# Reading the interface between a minibinder and DivK

The target is the two-component system cell cycle response regulator DivK, from Pseudomonadota.

Target sequence: MRKILVIEDNESNMKLASFLLENAGYLVLKATDAELGIELAIKEQPDLILMDVQLPGVDGLQATRVLKENPLTKQIHIIAMTALVMAGDREKIMDAGCNG

Starting minibinder: PSFWDFWEALRNGDPEEAREQLEVLVSVLEAVIFIEYGVDIDYDEFEEELLRRLRENAESPEEAYRILLETARRFIERQ

Predicted structure:
């Protein structure tokens, strides 16, 4: 069974992502902050992480760097869940190690 | 929130709510496409094309869903 970790603090966004992914046949792991998200990524080894880069507190880009630096999680594909279309936002997302 | 909620927001002219829901939807589609097909898509191009097609052609939730799938298929095939 494929597992997707969603790291998102917004309740409506989490519900929508979870609904779509569960209907597509995935097991959804939910984290409302970056620290919990990193912990779940290590423990559960999801096949992919959807990362909200606009998390309060710990920056989602910094959480991405932490995951890509950790040998236990660096292989996990990370997709930024919120499009940052301001100048340089996509470059920052990719520089942090997001795969898409 | 569901795809139907997105369509209703877009149809009613509330673009801020529709944009937020679209961003989540496109990100979920990007994830599924990568896992199932190994393809990375251009997020900005995909979102722009999807919104254009939905505004021009969608008259029902069924048509909106079909347009979503067709747009995804076209982007997968471009790789």
């Amino acid at each position: 069974m494929r597992k997707i970790l969603v790291i998102e603090d917004n309740e409506s966004n989490m519900k929508l992502a979870s609904f779509l992914l569960e209907n597509a046949g995935y097991l959804v792991l939910k984290a409302t902050d970056a620290e919990l998200g990193i912990e779940l990524a290590i423990k559960e080894q999801p096949d992919l992480i959807l990362m909200d880069v606009q998390l309060p507190g710990v920056d989602g880009l910094q959480a991405t760097r932490v995951l890509k630096e950790n040998p236990l999680t660096k292989q996990i594909h990370i997709i930024a869940m919120t499009a940052l279309v301001m100048a340089g936002d996509r470059e920052k997302i990719m520089d942090a190690g997001c795969n898409g | 929130p569901s795809f139907w909620d997105f369509w209703e927001a877009l149809r009613n002219g509330d673009p801020e709510e529709a944009r937020e829901q679209l961003e989540v939807l496109v990100s979920v589609l990007e994830a599924v496409i990568f896992i199932e097909y190994g393809v990375d898509i251009d997020y900005d191009e995909f979102e722009e094309e999807l919104l254009r097609r939905l505004r021009e052609n969608a008259e029902s939730p069924e048509e909106a869903y079909r347009i979503l799938l067709e747009t995804a298929r076209r982007f997968i095939e471009r790789q």

All structures and outcomes here are computed rather than measured, so real binding may differ.

## Design 1: Ala31Phe/Phe34Glu

In terms of predicted binding, Ala31Phe/Phe34Glu is a large step backward from the starting design. In the binder's second helix, Ala31 originally sits against the target's Leu48 and Leu50, and Phe34 against its His77. The variant cannot be placed reliably on the target. A ring may not fit where a methyl group did, but losing Phe34 could matter too.

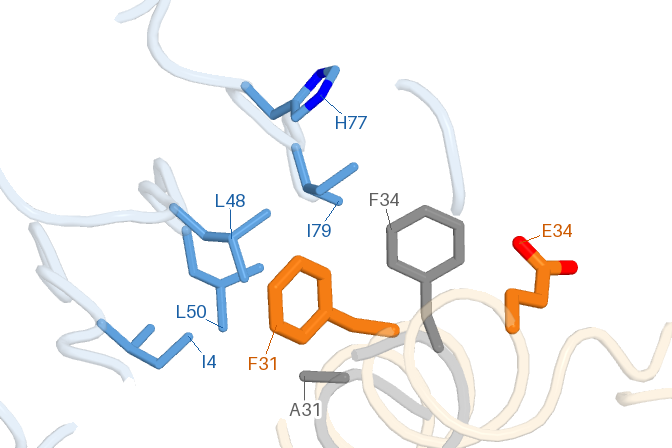
Ala31Phe/Phe34Glu near the target's Leu48, Leu50 and His77, with old side chains gray, new ones orange and target residues blue. Here and below, any dashes link polar atoms that lie close in one sampled model; the text goes by what most predictions agree on, which may be fewer bonds.

## Design 2: Ser2Val/Val24Phe/Ser27Arg/Asp44Ile

For the Ser2Val/Val24Phe/Ser27Arg/Asp44Ile variant, predicted affinity falls relative to the starting design. The binder's Val2 meets the target's Lys15, Leu16 and Phe19 more fully than serine did. However, Phe24 trades the target's Leu16 for Met81, Arg27 only grazes the Met81 that serine rested on, and Ile44 finds no lasting partner. The bulk added at 24 and 27 may outweigh the gains, which include a salt bridge from binder Glu36 to target Arg2.

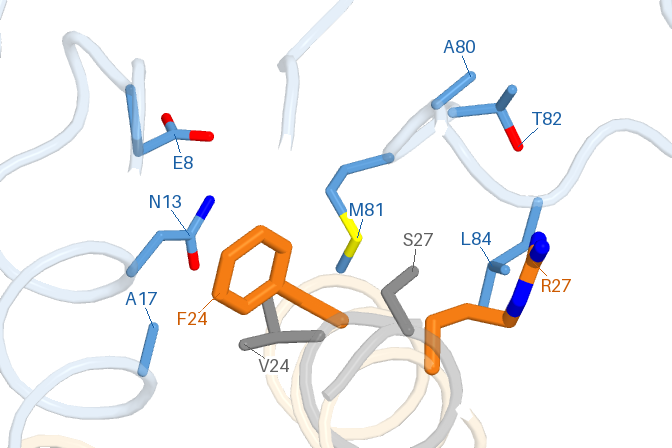
Val24Phe and Ser27Arg with the target's Asn13, Ala17, Ala80, Met81 and Thr82.

## Design 3: Glu23Lys/Ala31Val/Val32Trp/Glu36Ile

Glu23Lys/Ala31Val/Val32Trp/Glu36Ile is predicted to be much looser than the starting design. No dependable arrangement of the complex emerges. The swaps reverse a charge near the target's Thr82, enlarge two interface side chains, and remove the hydrogen bond from binder Glu36 to target Tyr26. Enlarging Ala31 again accompanies a collapse, which suggests limited room there without proving it.

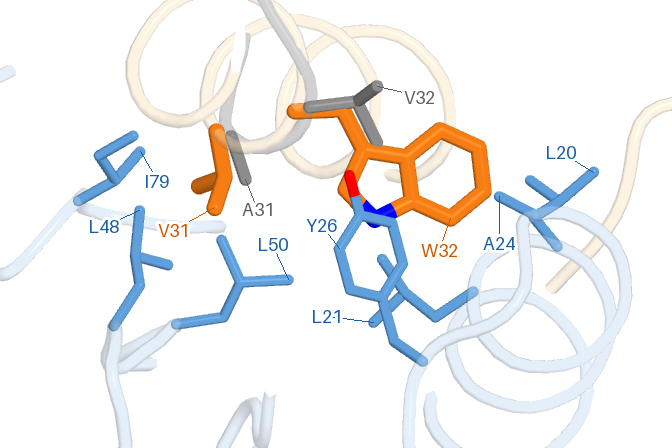
Val32Trp and Ala31Val, laid onto the earlier design's pose, near the target's Tyr26, Leu48 and Leu50.

## Design 4: Val24Glu/Val28Leu

With Val24Glu/Val28Leu, the binder is expected to hold the target far less strongly. Its Val24 originally touches the target's Asn13, Leu16 and Ala17, and its Val28 touches Ala17, Leu20 and Leu21. The variant's position on the target is uncertain. Burying a carboxylate on this largely nonpolar surface would be costly, and the longer leucine may crowd it.

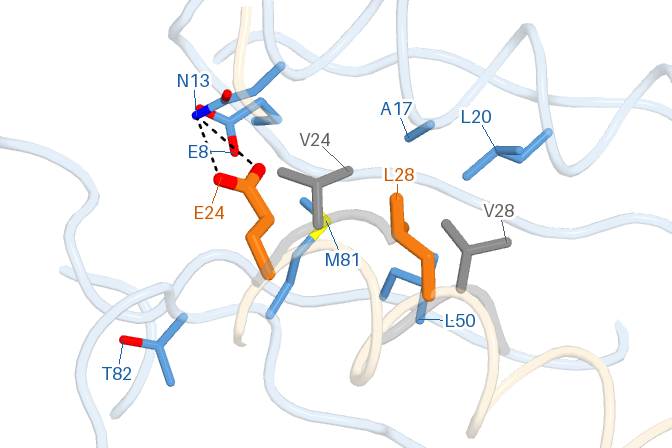
Val28Leu and Val24Glu beside the target's Asn13, Ala17, Leu20 and Met81.

## Design 5: Val28Ala/Glu30Leu/Val32Ala/Glu36Met

Under Val28Ala/Glu30Leu/Val32Ala/Glu36Met, predicted affinity moves sharply downward, and no trustworthy complex results. Two binder valines shrink, Glu30 is replaced beside the target's Ile79, and methionine cannot reproduce the bond from Glu36 to the target's Tyr26. A loss shared by four swaps does not condemn each one. We keep the starting design.

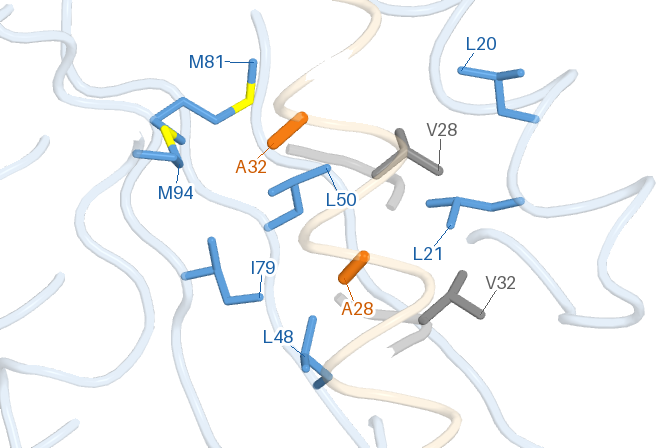
Val28Ala and Val32Ala with the target's Leu20, Leu21, Leu48 and Leu50.

## Design 6: Ser2Tyr/Gln21Phe/Val24His/Tyr43Glu

Ser2Tyr/Gln21Phe/Val24His/Tyr43Glu is a step backward in predicted binding. The binder's Tyr2 only brushes the target's Phe19, and Phe21 meets Leu16 as glutamine already did. His24 hydrogen-bonds to the target's Asn13 and reaches Met81, but leaves Leu16 and Ala17. Glu43 loses the tyrosine's contacts with the target's Ala83 and Arg90. The new hydrogen bond apparently does not repay the lost packing.

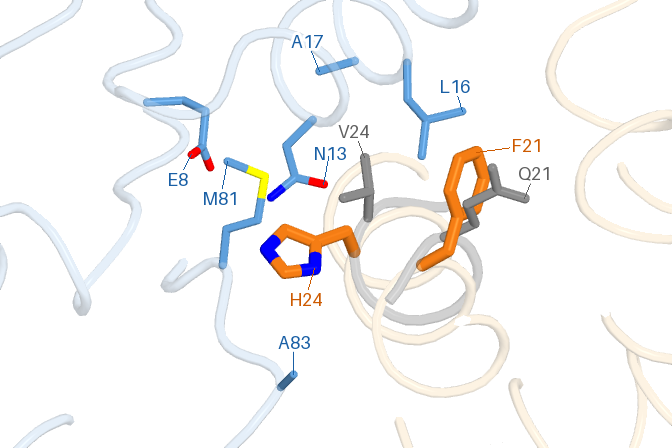
Val24His and Gln21Phe near the target's Asn13, Leu16, Ala17 and Met81.

## Design 7: Ile35Leu/Tyr43Phe

For the Ile35Leu/Tyr43Phe variant, predicted affinity stays about level. The binder's Leu35 retains the isoleucine's contacts with the target's Ile4, Tyr26 and Leu48, reaches Asp47, and makes a backbone hydrogen bond to Arg2. Phe43, lacking the hydroxyl, has no consistent partner. The swaps may be harmless or may cancel, and neither is carried forward.

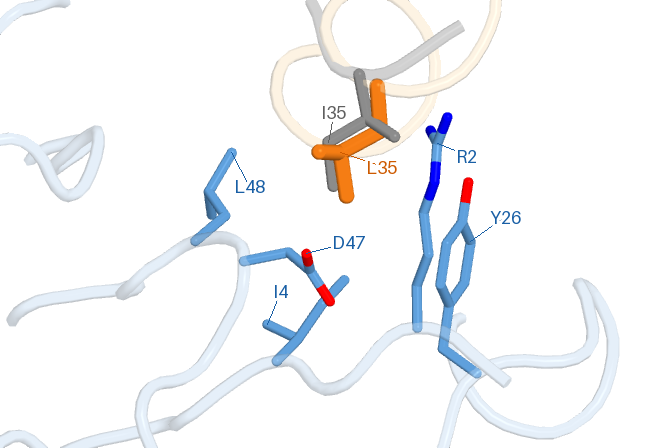
Ile35Leu among the target's Arg2, Ile4, Tyr26, Asp47 and Leu48.

## Design 8: Ser2Pro/Ser27Ala

Ser2Pro/Ser27Ala probably binds more tightly than the starting design, according to the prediction. The binder's Pro2 lies against the target's Lys15, Leu16 and Phe19, where serine made only glancing contact. Ala27 keeps the contact with the target's Met81 while shedding a hydroxyl. Proline suits the start of a helix and alanine its middle, so either could help. This becomes the best design so far.

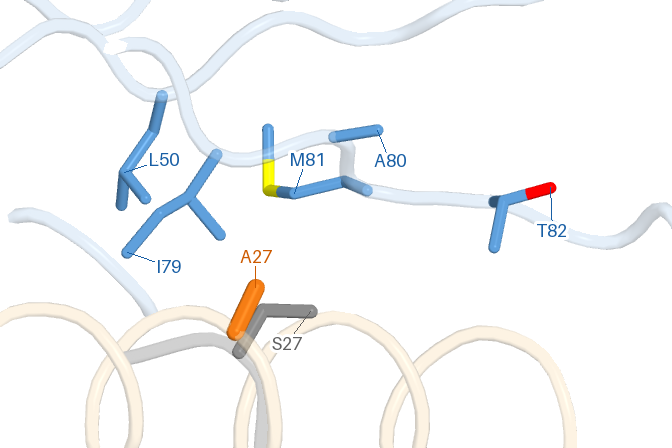
Ser27Ala beside the target's Ala80, Met81 and Thr82.

## Design 9: Glu23Asp/Val28Ala

Edited by Glu23Asp/Val28Ala, the binder is expected to bind more strongly than design 8. Binder Glu23 touched the target's Ala83, while the shorter Asp23 also meets Thr82 and hydrogen-bonds to the Ala83 backbone. Ala28 gives up the target's Ala17 but keeps Leu20 and Leu21, and binder Val32 gains contact with target Ala24. A smaller side chain may let the helix settle better.

Val28Ala also appeared in design 5, so its company evidently matters. Both swaps are carried forward.

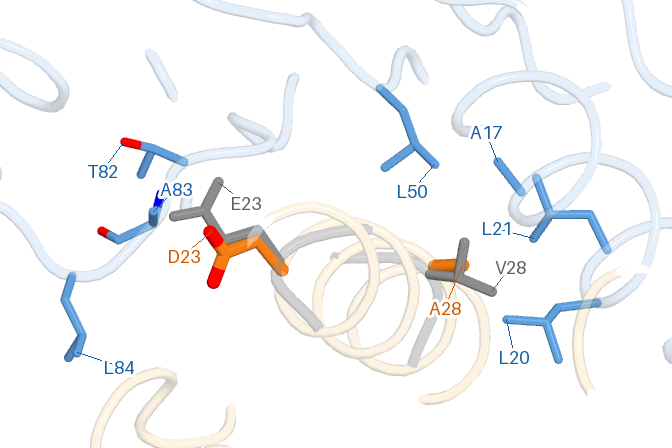
Val28Ala and Glu23Asp with the target's Leu20, Leu21, Thr82 and Ala83.

## Design 10: Arg19Leu/Leu68Phe

Under Arg19Leu/Leu68Phe, predicted affinity moves downward from design 9. The binder's Leu19 loses the arginine's faint contact with the target's Leu84, and Phe68 merely skims its Leu20, as leucine did. Elsewhere, binder Phe34 gains target Leu48, while binder Val32 loses target Ala24. These small changes do not clearly explain the result.

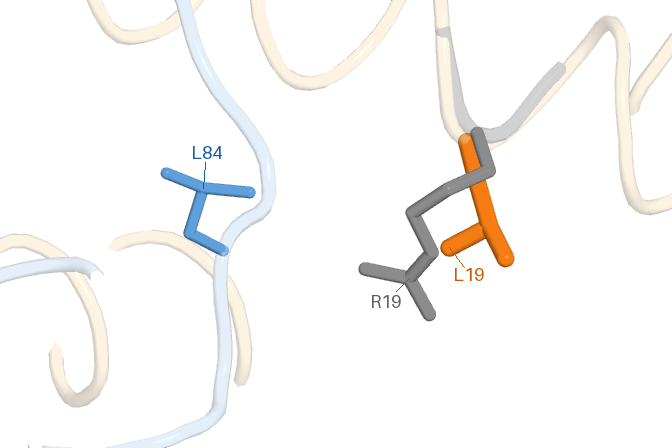
Arg19Leu near the target's Leu84.

## Design 11: Pro2Thr/Tyr43Asp

In predicted binding, Pro2Thr/Tyr43Asp is a step back from the best design so far. The binder's Thr2 keeps the target's Lys15 and Leu16 but loses Phe19. In design 9, binder Tyr43 hydrogen-bonds to the target's Thr82 backbone, whereas the short Asp43 only grazes its Arg90. Either loss could contribute.

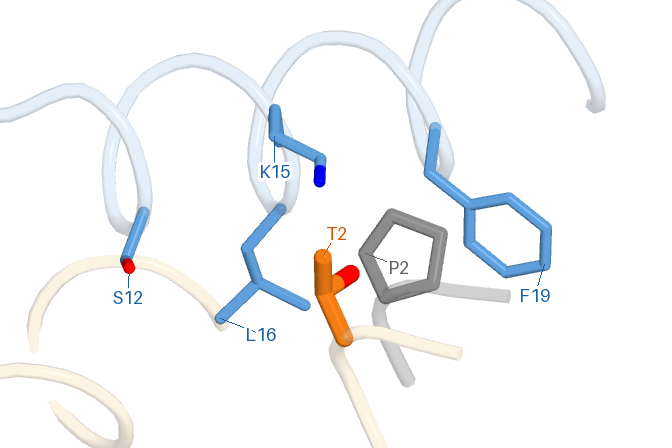
Pro2Thr beside the target's Lys15, Leu16 and Phe19.

## Design 12: Asp23Pro/Val24Thr/Ala28Gly/Glu47Lys

For the Asp23Pro/Val24Thr/Ala28Gly/Glu47Lys variant, predicted affinity falls steeply relative to design 9. The binder's Pro23 loses the hydrogen bond to the target's Ala83, Thr24 loses Asn13 and Met81, and Gly28 scarcely reaches the target's leucines. Binder Lys47 gains target Leu84, but the whole binder shifts and its Pro2 comes away. Proline and glycine both tend to destabilize a helix interior, which may compound the damage.

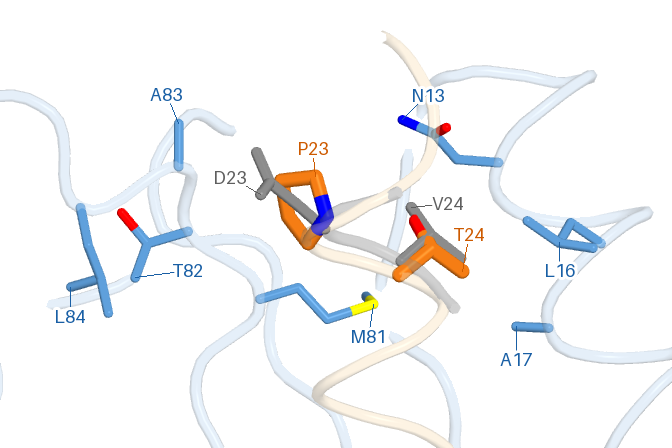
Val24Thr and Asp23Pro with the target's Asn13, Leu16, Ala17, Met81 and Ala83.

## Design 13: Glu20Gln/Val32Ile/Ile35Leu/Tyr43His

Glu20Gln/Val32Ile/Ile35Leu/Tyr43His is predicted to be tighter than design 9. The binder's Ile32 keeps the target's Ala24 and exchanges Tyr26 for Leu21. Leu35 preserves the backbone bond to the target's Arg2 and the contacts with Ile4, Tyr26 and Leu48. Binder Gln20 has no steady partner and His43 loses the bond to target Thr82, while binder Asp44 gains target Leu84.

A better nonpolar fit at 32 is plausible, but no variant isolates it. All four swaps enter the best design so far.

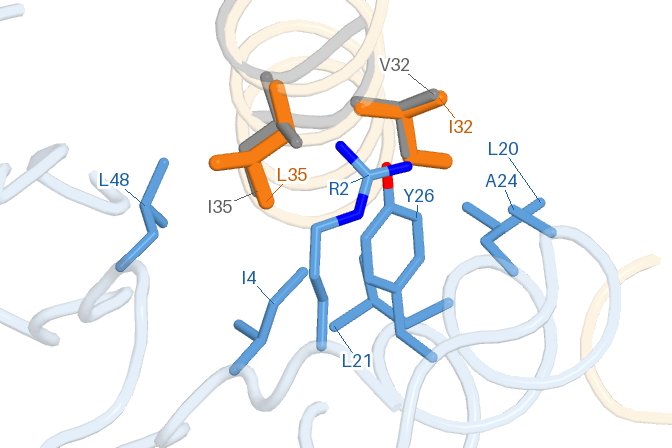
Ile35Leu and Val32Ile among the target's Arg2, Ile4, Leu21, Ala24, Tyr26 and Leu48.

## Design 14: Phe3Ile/Ala27Ser

With Phe3Ile/Ala27Ser, the binder is expected to bind less strongly than design 13. Its Ile3 still meets the target's Phe19, though without an aromatic ring. Ser27 keeps the target's Met81 and adds a hydrogen bond to the Ala80 backbone, while binder Asp44 loses target Leu84. Together with design 8, this suggests that a hydroxyl at 27 may not repay the cost of leaving water.

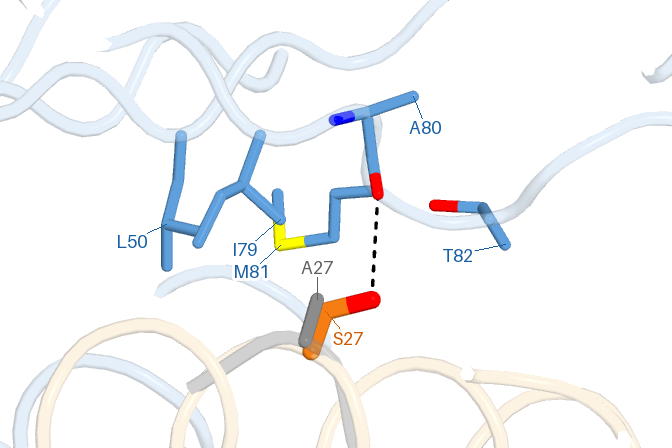
Ala27Ser next to the target's Ala80 and Met81.

## Design 15: Leu35His/Tyr65Trp

Under Leu35His/Tyr65Trp, predicted affinity drops far below that of design 13. The binder's His35 hydrogen-bonds to the target's Tyr26 and Asp47, but loses Ile4 and the backbone bond to Arg2. Binder Trp65 meets the target's Phe19 and Leu20 more fully than tyrosine did. Position 35 may need an aliphatic side chain more than extra hydrogen bonds, although the tryptophan could also be responsible.

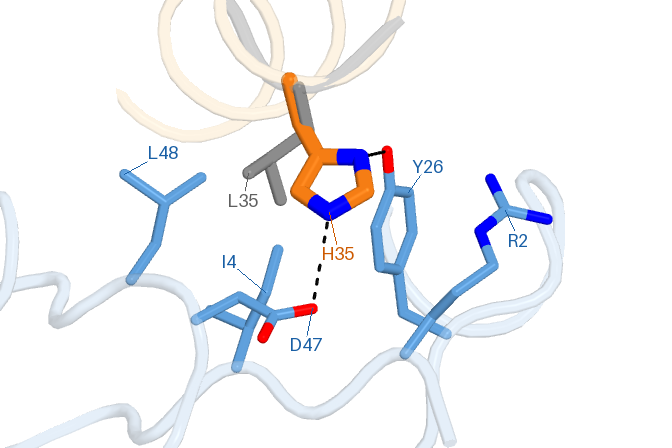
Leu35His among the target's Arg2, Ile4, Tyr26, Asp47 and Leu48.

## Design 16: Val24Leu/Glu30Arg

In terms of predicted binding, Val24Leu/Glu30Arg is a step backward from design 13. The binder's Leu24 keeps the target's Asn13 and Met81 but loses Leu16 and Ala17, suggesting that shape matters as well as hydrophobicity. Arg30 retains the target's Ile79 and reaches Gly100, but brings positive charge near its Arg90. Binder Asp44 also loses target Leu84.

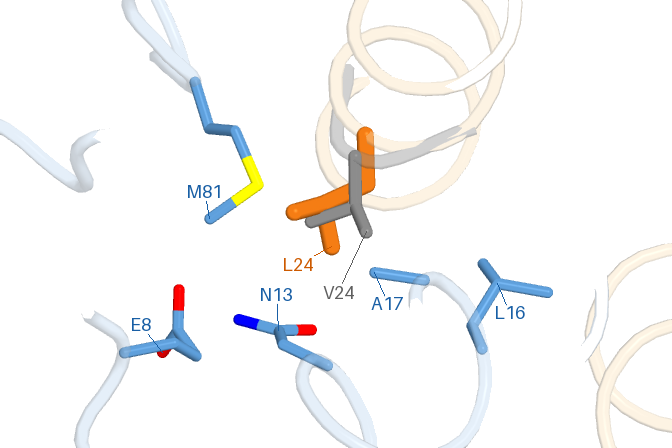
Val24Leu with the target's Asn13, Leu16, Ala17 and Met81.

## What DivK asks of a binder

Design 13 is the best overall, with a confidently modelled interface and much stronger predicted binding than the start. It carries Ser2Pro/Glu20Gln/Glu23Asp/Ser27Ala/Val28Ala/Val32Ile/Ile35Leu/Tyr43His.

Final sequence: PPFWDFWEALRNGDPEEARQQLDVLVAALEAIIFLEYGVDIDHDEFEEELLRRLRENAESPEEAYRILLETARRFIERQ

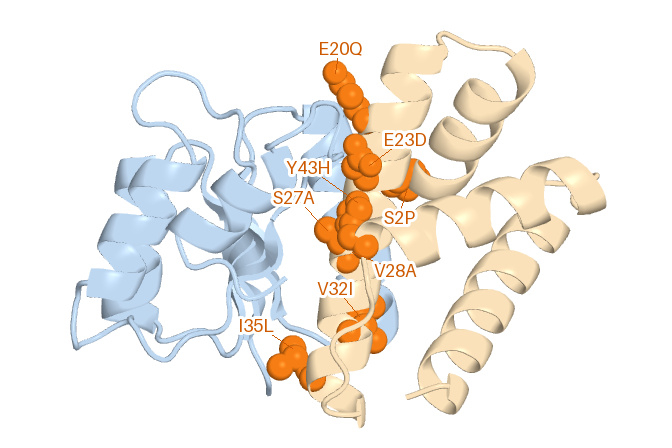
The final complex, with the target pale blue, the binder pale orange and side chains that differ from the start as orange spheres.

Because the swaps came in groups, preferences at single positions remain inferences. The predictions favor a compact nonpolar face on the binder's second helix. Its Val24 spans the target's Asn13, Leu16, Ala17 and Met81, and every design replacing it fares worse. Alanines at binder positions 27, 28 and 31 suit the target's Met81, Leu20 and Leu21, and Leu48, respectively. Larger aliphatic side chains fit farther along, with isoleucine at 32 against the target's Leu21 and Ala24, and leucine or isoleucine at 35 against its Ile4, Tyr26 and Leu48.

Around this core, the predictions favor binder Pro2 and Phe3 against target Phe19, binder Asp23 bonded to the target's Ala83 backbone, and binder Glu36 paired with target Arg2 and Tyr26. They argue against bulk at binder positions 24, 27, 28 and 31, proline or glycine within that helix, positive charge near the target's Arg90, and hydrogen bonds gained at the expense of nonpolar fit.